The target was a CPXCG motif-containing cysteine-rich protein from Campylobacterales.

Target sequence: MKEIYIQCPYCLQAISIFLEYKNFGFQTKIDNCKFCKKPIEVSYIVENNEIKTYSYNSIEENVKSI

Starting antibody Fv, numbered sequentially along each chain: VH: QVQLVQSGAEVKKPGASVKVSCKAFGYTLANDVVHWVRQAPGQGLEWVGWINFKFDLTNYAQKFQGRVTMTRDTSISTAYMELSRLRSDDTAVYYCARIIIGLTRLDIWGQGTMVTVSS VL: DIQMTQSPSSVSASVGDRVTIACRASESIVDFLNWYQQRPGKAPQLLIYAADNLESGVPSRFSGSGSGTDFTLTINSLQPEDFATYYCQQSWTDSYTFGGGTKLEIK

Modelled complex:
Amino acid sequence: MKEIYIQCPYCLQAISIFLEYKNFGFQTKIDNCKFCKKPIEVSYIVENNEIKTYSYNSIEENVKSI
Amino acid sequence: QVQLVQSGAEVKKPGASVKVSCKAFGYTLANDVVHWVRQAPGQGLEWVGWINFKFDLTNYAQKFQGRVTMTRDTSISTAYMELSRLRSDDTAVYYCARIIIGLTRLDIWGQGTMVTVSS
Amino acid sequence: DIQMTQSPSSVSASVGDRVTIACRASESIVDFLNWYQQRPGKAPQLLIYAADNLESGVPSRFSGSGSGTDFTLTINSLQPEDFATYYCQQSWTDSYTFGGGTKLEIK
């Protein structure tokens, strides 16, 4: 596994995320911020057993109360 | 091009409050964090706090806790910073600057707003 | 809060010189370190992000290095327009803090 550091999109605290690189291609995972507990979606690309790029975002609410 | 345009200079007496605005042009502040940074005459940059536009969350530097309030109006892409119980050492240029959520850098800065606090 | 210490507080150098500015964090910030340039009377402008990444449009004579607690900004072949104050800033915690600044004067 590879450790990366990201900034939580909600509370801005830096947090560690561990990424698996056993599967080729585009990957996603969901981790909660250890500080604010809100969910973060991490997307990354694996090539040659190496993480080539990654990005992360807050989880958009797909259904919102009016 | 994205610009942040701030409200004009303010002159205040000790004990008063000031509210500075920061409006985005050429872009809608939605997935952004707006930081407020001040600079006293001849001094360095001092972080005041931020407001997360997407989630309406705030965080303030410890020395400003209880005196600063940051708000947003998403309909007009505008951030506000209000500082109360002003004192002479609050005299500074106040900047707004933004971060796109997911990036860790202040890439667009407003022109600054001079706030003078004098008796 | 993380304390950010810059040195020197000021430096005088000639056009064409190589200048190095140091920034030290009170605890590890990994690579969550940005550099800004502020010309007199102007708002700061981003130069370097994540310790060593050059912002778009910034001349290649600027470079950053370091990780953990010790960081440097280097200007190779100093130009007249580089007369400014330079600030480091950590983005590791939710409470951003700036270094005290380094004023660069060109002889």

All structures and binding outcomes described here were predicted computationally, and none was observed experimentally.

## Step 1: Light-chain Asp94Ala

Light-chain Asp94, in CDR-L3, lay against target Leu12 and Gln13 and hydrogen-bonded to the latter. Changing it to alanine gave a probable improvement in predicted binding, and this variant became the parent sequence. Ala94 retained the Leu12 contact and bonded to Gln13 through its backbone, suggesting that the carboxylate was unnecessary and perhaps costly to strip of water.

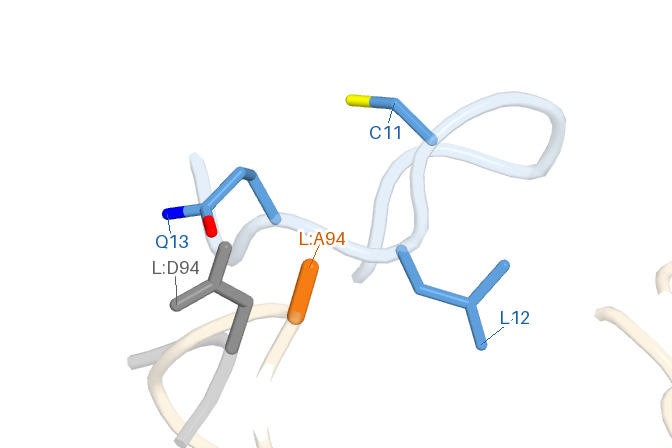
Light-chain Asp94Ala, with the old side chain in gray, the new one in orange, and target Cys11, Leu12 and Gln13 in blue. These views use one predicted model apiece and draw its polar contacts as dashes; the text follows the consensus of the predictions, so the two can differ.

## Step 2: Light-chain Tyr96Phe

Tyr96Phe removed the hydroxyl from a light-chain CDR-L3 residue that hydrogen-bonded to target Gln7. Its predicted effect was to leave binding about as it was, and the parent sequence stayed. Phe96 only grazed Gln7, so the lost bond probably contributed little net stability.

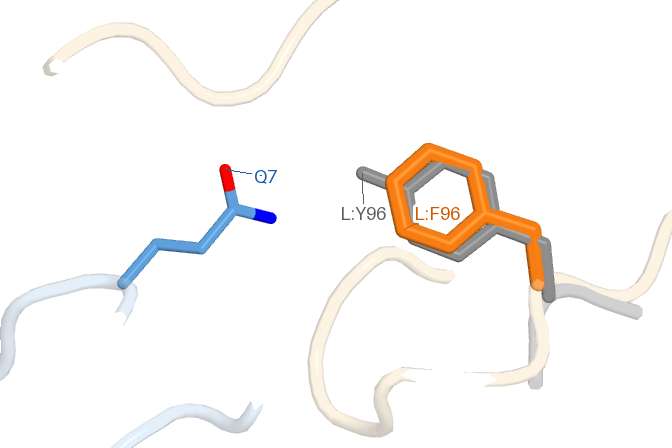
Light-chain Tyr96Phe beside target Gln7.

## Step 3: Light-chain Ala94Asn

Asparagine replaced light-chain Ala94, which touched target Leu12 and made a backbone hydrogen bond to Gln13. The variant's affinity was estimated to be close to that of the parent sequence, which was retained. Asn94 preserved both contacts and added a hydrogen bond to the backbone of target Cys11. That bond may only have repaid the cost of taking the amide out of water.

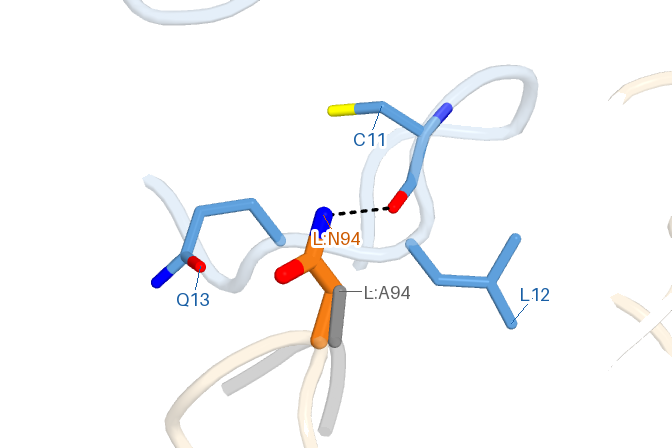
Light-chain Ala94Asn with target Cys11, Leu12 and Gln13.

## Step 4: Light-chain Trp92Ala

Light-chain Trp92, in CDR-L3, rested on target Tyr5 and Ala14 and shared a backbone-to-backbone hydrogen bond with Ala14. With alanine there, the binder ended up binding worse in the model, and the change was dropped. The backbone bond survived, but both packing contacts disappeared, as did that between light-chain Ala94 and target Leu12. A methyl group was presumably too small to cover the surface the indole had buried.

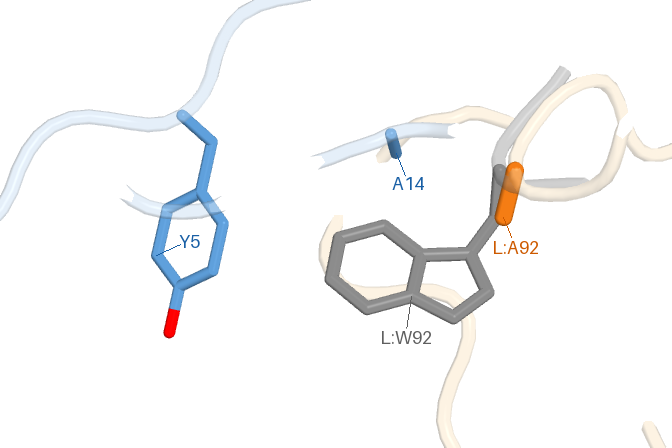
Light-chain Trp92Ala with target Tyr5 and Ala14.

## Step 5: Light-chain Ala94Ser

Ala94Ser added a hydroxyl to the light-chain residue that contacted target Leu12 and Gln13. Predicted affinity showed no real departure from the parent sequence, so alanine remained. Ser94 kept the Leu12 packing and the backbone bond to Gln13, consistent with a site that accepts small neutral residues, polar or not.

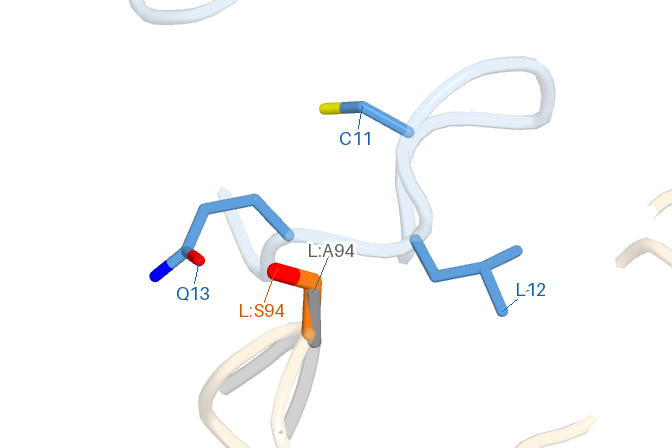
Light-chain Ala94Ser with target Cys11, Leu12 and Gln13.

## Step 6: Heavy-chain Ile101Phe

Heavy-chain Ile101, in CDR-H3, sat against target Pro9. Changing it to phenylalanine gave a probable impairment of predicted binding, and isoleucine was kept. Phe101 still touched Pro9, so the contacts did not explain the decline. The larger, flat ring may simply have fitted less well.

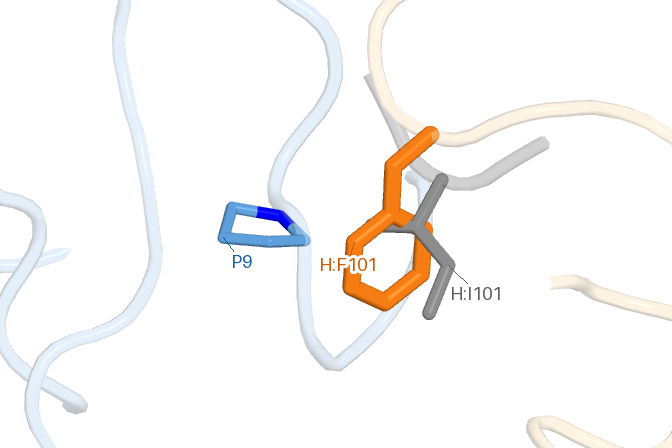
Heavy-chain Ile101Phe beside target Pro9.

## Step 7: Heavy-chain Lys54His

Histidine replaced heavy-chain Lys54, a CDR-H2 residue hydrogen-bonded to target Ser58. The computed effect was to weaken binding greatly, and the change was discarded. The model could not place the variant reliably, leaving its contacts unknown. A short, rigid and mostly uncharged ring may be a poor substitute for lysine's flexible reach and positive charge.

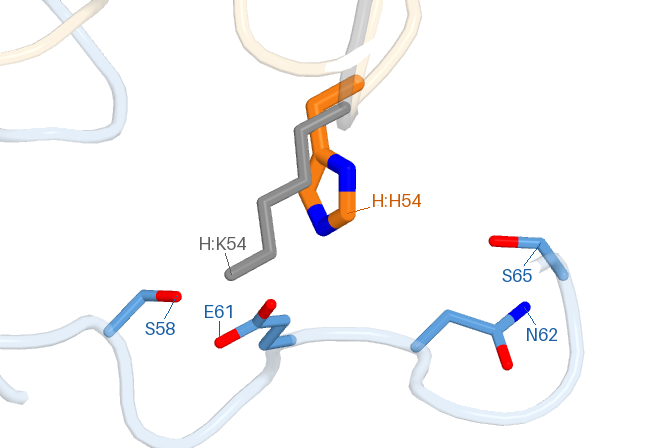
Heavy-chain Lys54His with target Ser58, Glu61, Asn62 and Ser65.

## Step 8: Light-chain Phe32Ile

Light-chain Phe32, in CDR-L1, was in contact with target Tyr5 and Ala14. The Phe32Ile variant's affinity was estimated to be far lower than that of the parent sequence, which stood. Its bound arrangement was too uncertain to interpret, although a branched aliphatic side chain plausibly lacked the broad face needed beside Tyr5.

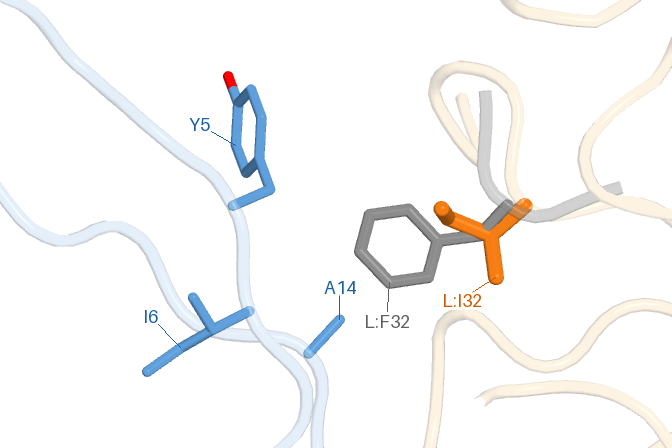
Light-chain Phe32Ile with target Tyr5, Ile6 and Ala14.

## Step 9: Light-chain Trp92Val

Valine took the place of light-chain Trp92, which covered target Tyr5 and Ala14. The binder was predicted to end up binding worse, so tryptophan stayed. Val92 held both the packing and the backbone bond with Ala14 but did not reach Tyr5, pointing to that contact as the likely missing contribution.

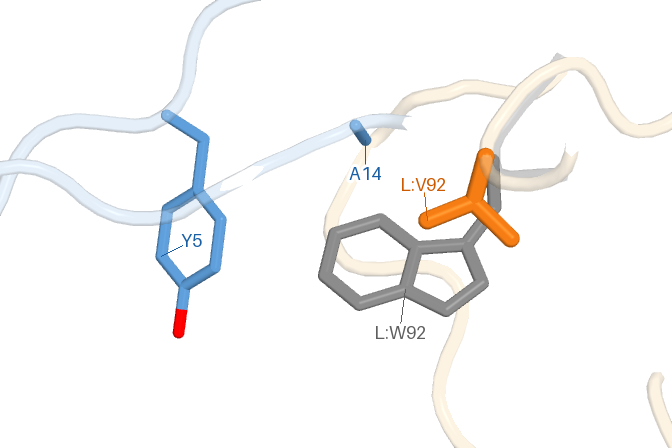
Light-chain Trp92Val with target Tyr5 and Ala14.

## Step 10: Light-chain Trp92Ile

Light-chain Trp92, lying across target Tyr5 and Ala14, was next changed to isoleucine. Computed affinity declined from that of the parent sequence, and the change was not adopted. Like valine, Ile92 maintained the Ala14 interactions and lost Tyr5. Hydrophobicity alone was apparently insufficient here.

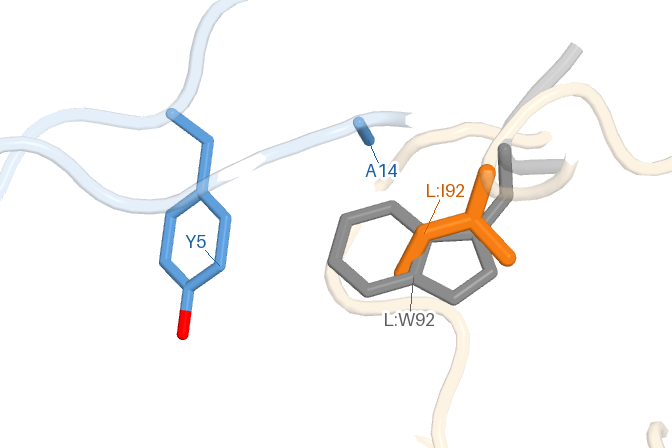
Light-chain Trp92Ile with target Tyr5 and Ala14.

## Step 11: Heavy-chain Lys54Val

Heavy-chain Lys54, the hydrogen-bond partner of target Ser58, was changed to valine. The model indicated a probable impairment of binding, and lysine was retained. The Ser58 bond vanished, while Val54 and heavy-chain Phe55 both came to rest against target Glu61. Nonpolar contact with an acidic residue was probably a poor exchange for lysine's amino group.

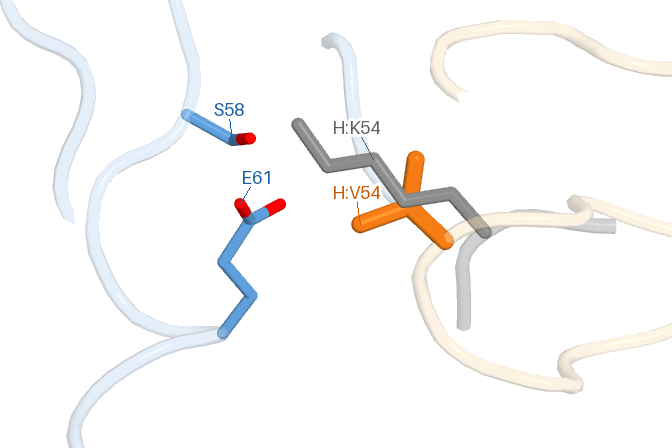
Heavy-chain Lys54Val with target Ser58 and Glu61.

## Step 12: Light-chain Phe32Tyr

Phe32Tyr added a hydroxyl to the light-chain ring that met target Tyr5 and Ala14. Its predicted effect was to weaken binding, and it was not carried forward. Tyr32 kept both contacts, but hydrogen bonds were lost between the heavy-chain Gly102 backbone and target Tyr56, and between light-chain Tyr96 and target Gln7. Accommodating the hydroxyl may have shifted the target against both chains.

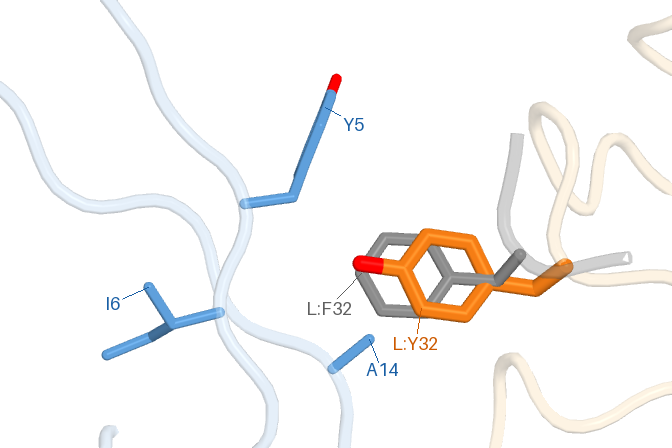
Light-chain Phe32Tyr with target Tyr5, Ile6 and Ala14.

## Step 13: Light-chain Trp92Tyr

Tyrosine replaced light-chain Trp92 at its contact with target Tyr5 and Ala14. The variant's estimated affinity was close to that of the parent sequence, which remained in place. Tyr92 reproduced both packing contacts and the backbone bond to Ala14. Set beside alanine, valine and isoleucine, this suggested that the position needed an aromatic ring able to reach Tyr5.

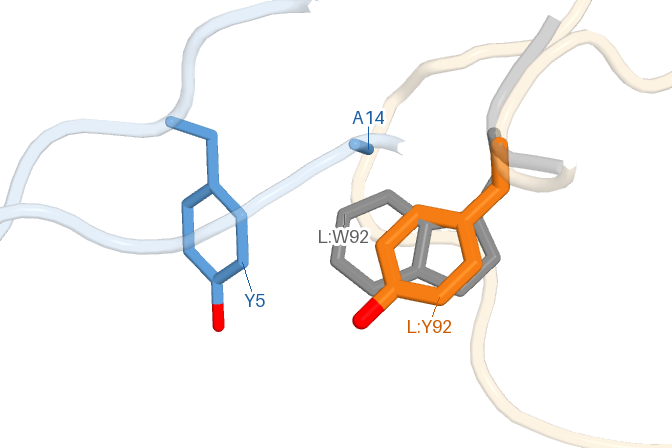
Light-chain Trp92Tyr with target Tyr5 and Ala14.

## Step 14: Heavy-chain Asn52Asp

Heavy-chain Asn52, in CDR-H2, hydrogen-bonded to the backbone of target Pro9 and Tyr10. With aspartate there, the binder ended up binding far worse in the model, and the change was rejected. No dependable structure of the complex emerged. Aspartate has nearly the same shape but lacks the amide hydrogen-bond donor, so it probably set a negative charge against backbone carbonyl oxygens.

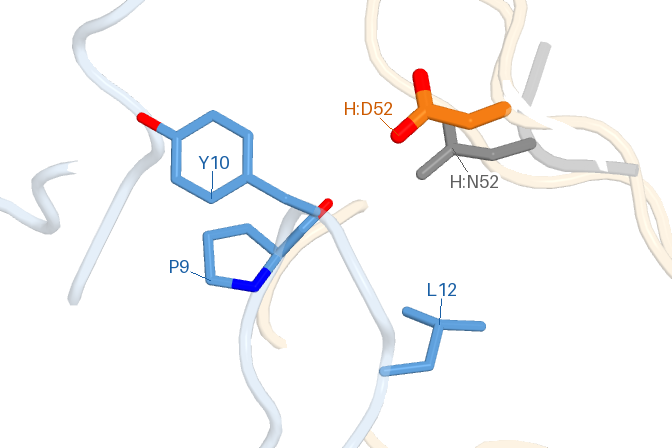
Heavy-chain Asn52Asp with target Pro9, Tyr10 and Leu12.

## Step 15: Light-chain Tyr96Asn

Light-chain Tyr96, bonded to target Gln7, was shortened to asparagine. Predicted affinity did not depart appreciably from that of the parent sequence, so tyrosine stayed. Asn96 made no persistent contact with the target, and light-chain Ala94 lost its packing against target Leu12. The backbone of light-chain Ser91 gained a hydrogen bond to Gln7, which may have offset these losses.

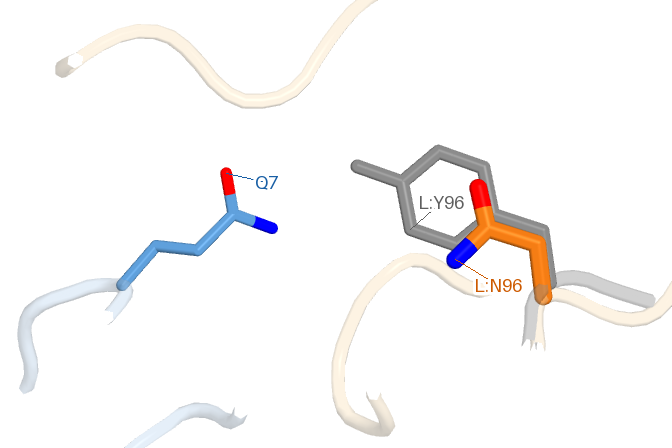
Light-chain Tyr96Asn beside target Gln7.

## Step 16: Light-chain Val30Ile

Light-chain Val30, in CDR-L1, leaned on target Tyr5. Changing it to isoleucine was a probable wash for predicted binding, and valine was kept. Ile30 touched the same residue, so its extra carbon likely buried little additional surface.

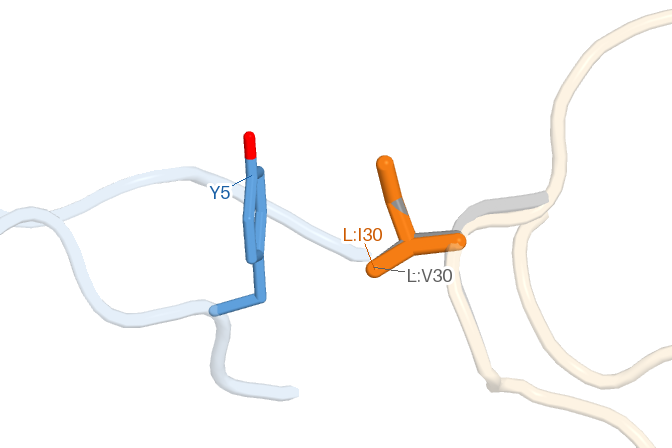
Light-chain Val30Ile beside target Tyr5.

## Step 17: Light-chain Ala94Tyr

Tyrosine replaced light-chain Ala94, which met target Leu12 and bonded to Gln13 through its backbone. The computed effect was to weaken binding, and the parent sequence stood. Tyr94 kept those interactions and added packing against Gln13, so the contacts alone did not account for the result. Since serine and asparagine were tolerated, the ring's bulk was a plausible cause.

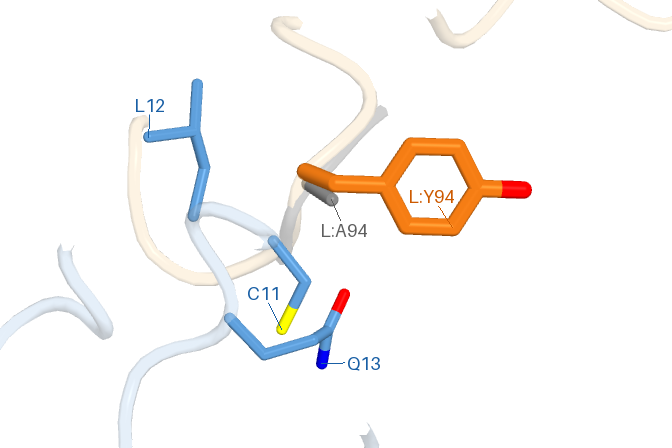
Light-chain Ala94Tyr with target Cys11, Leu12 and Gln13.

## Step 18: Heavy-chain Ile99Gln

Heavy-chain Ile99, in CDR-H3, had no lasting contact with the target and was changed to glutamine. The variant's affinity was estimated to be far higher than that of the parent sequence, and the change was kept. Gln99 formed a hydrogen bond to target Gln7. Its amide probably supplied a well-placed polar partner that isoleucine could not offer.

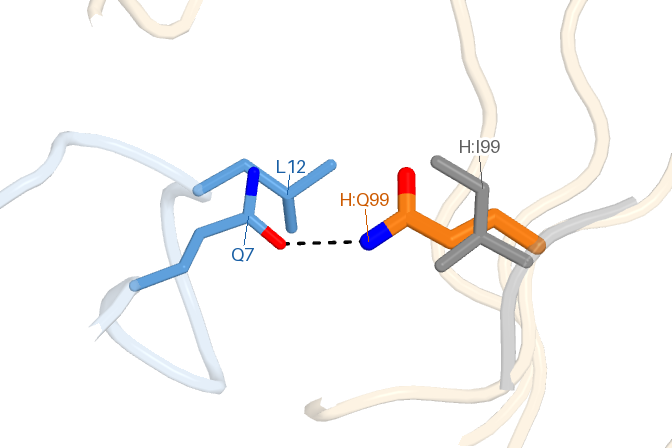
Heavy-chain Ile99Gln with target Gln7 and Leu12.

## Final design and target preferences

The best design combined light-chain Asp94Ala with heavy-chain Ile99Gln. Its predicted binding ranked far above that of the starting design, and its interface was modelled with confidence.

Final sequence: VH: QVQLVQSGAEVKKPGASVKVSCKAFGYTLANDVVHWVRQAPGQGLEWVGWINFKFDLTNYAQKFQGRVTMTRDTSISTAYMELSRLRSDDTAVYYCARQIIGLTRLDIWGQGTMVTVSS VL: DIQMTQSPSSVSASVGDRVTIACRASESIVDFLNWYQQRPGKAPQLLIYAADNLESGVPSRFSGSGSGTDFTLTINSLQPEDFATYYCQQSWTASYTFGGGTKLEIK

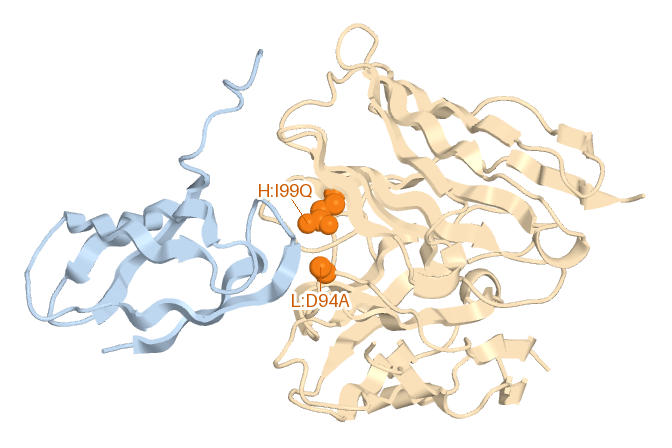
The whole final complex, with the target in pale blue, the binder in pale orange, and the side chains that differ from the start as orange spheres.

In the heavy chain, the predictions favored specific polar partners: glutamine at 99 for target Gln7, asparagine at 52 for the loop backbone at Pro9 and Tyr10, and lysine at 54 for Ser58. Isoleucine was preferred to phenylalanine at 101, against target Pro9. Heavy-chain Val33, Trp50, Phe55, Leu57, Gly102 and Thr104 also contacted the target, but their importance was not tested.

In the light chain, the predictions favored aromatic rings against target Tyr5 and Ala14, namely phenylalanine at 32 and tryptophan or tyrosine at 92. Position 94 did best with a compact neutral residue such as alanine, serine or asparagine, while positions 30 and 96 tolerated the changes tried.

The predictions argued against aspartate at heavy-chain 52, histidine or valine at heavy-chain 54, isoleucine or tyrosine at light-chain 32, aliphatic residues at light-chain 92, and aspartate or tyrosine at light-chain 94. Overall, they favored preserving the aromatic packing around target Tyr5 and the CDR-H2 hydrogen bonds while giving target Gln7 an amide partner from CDR-H3.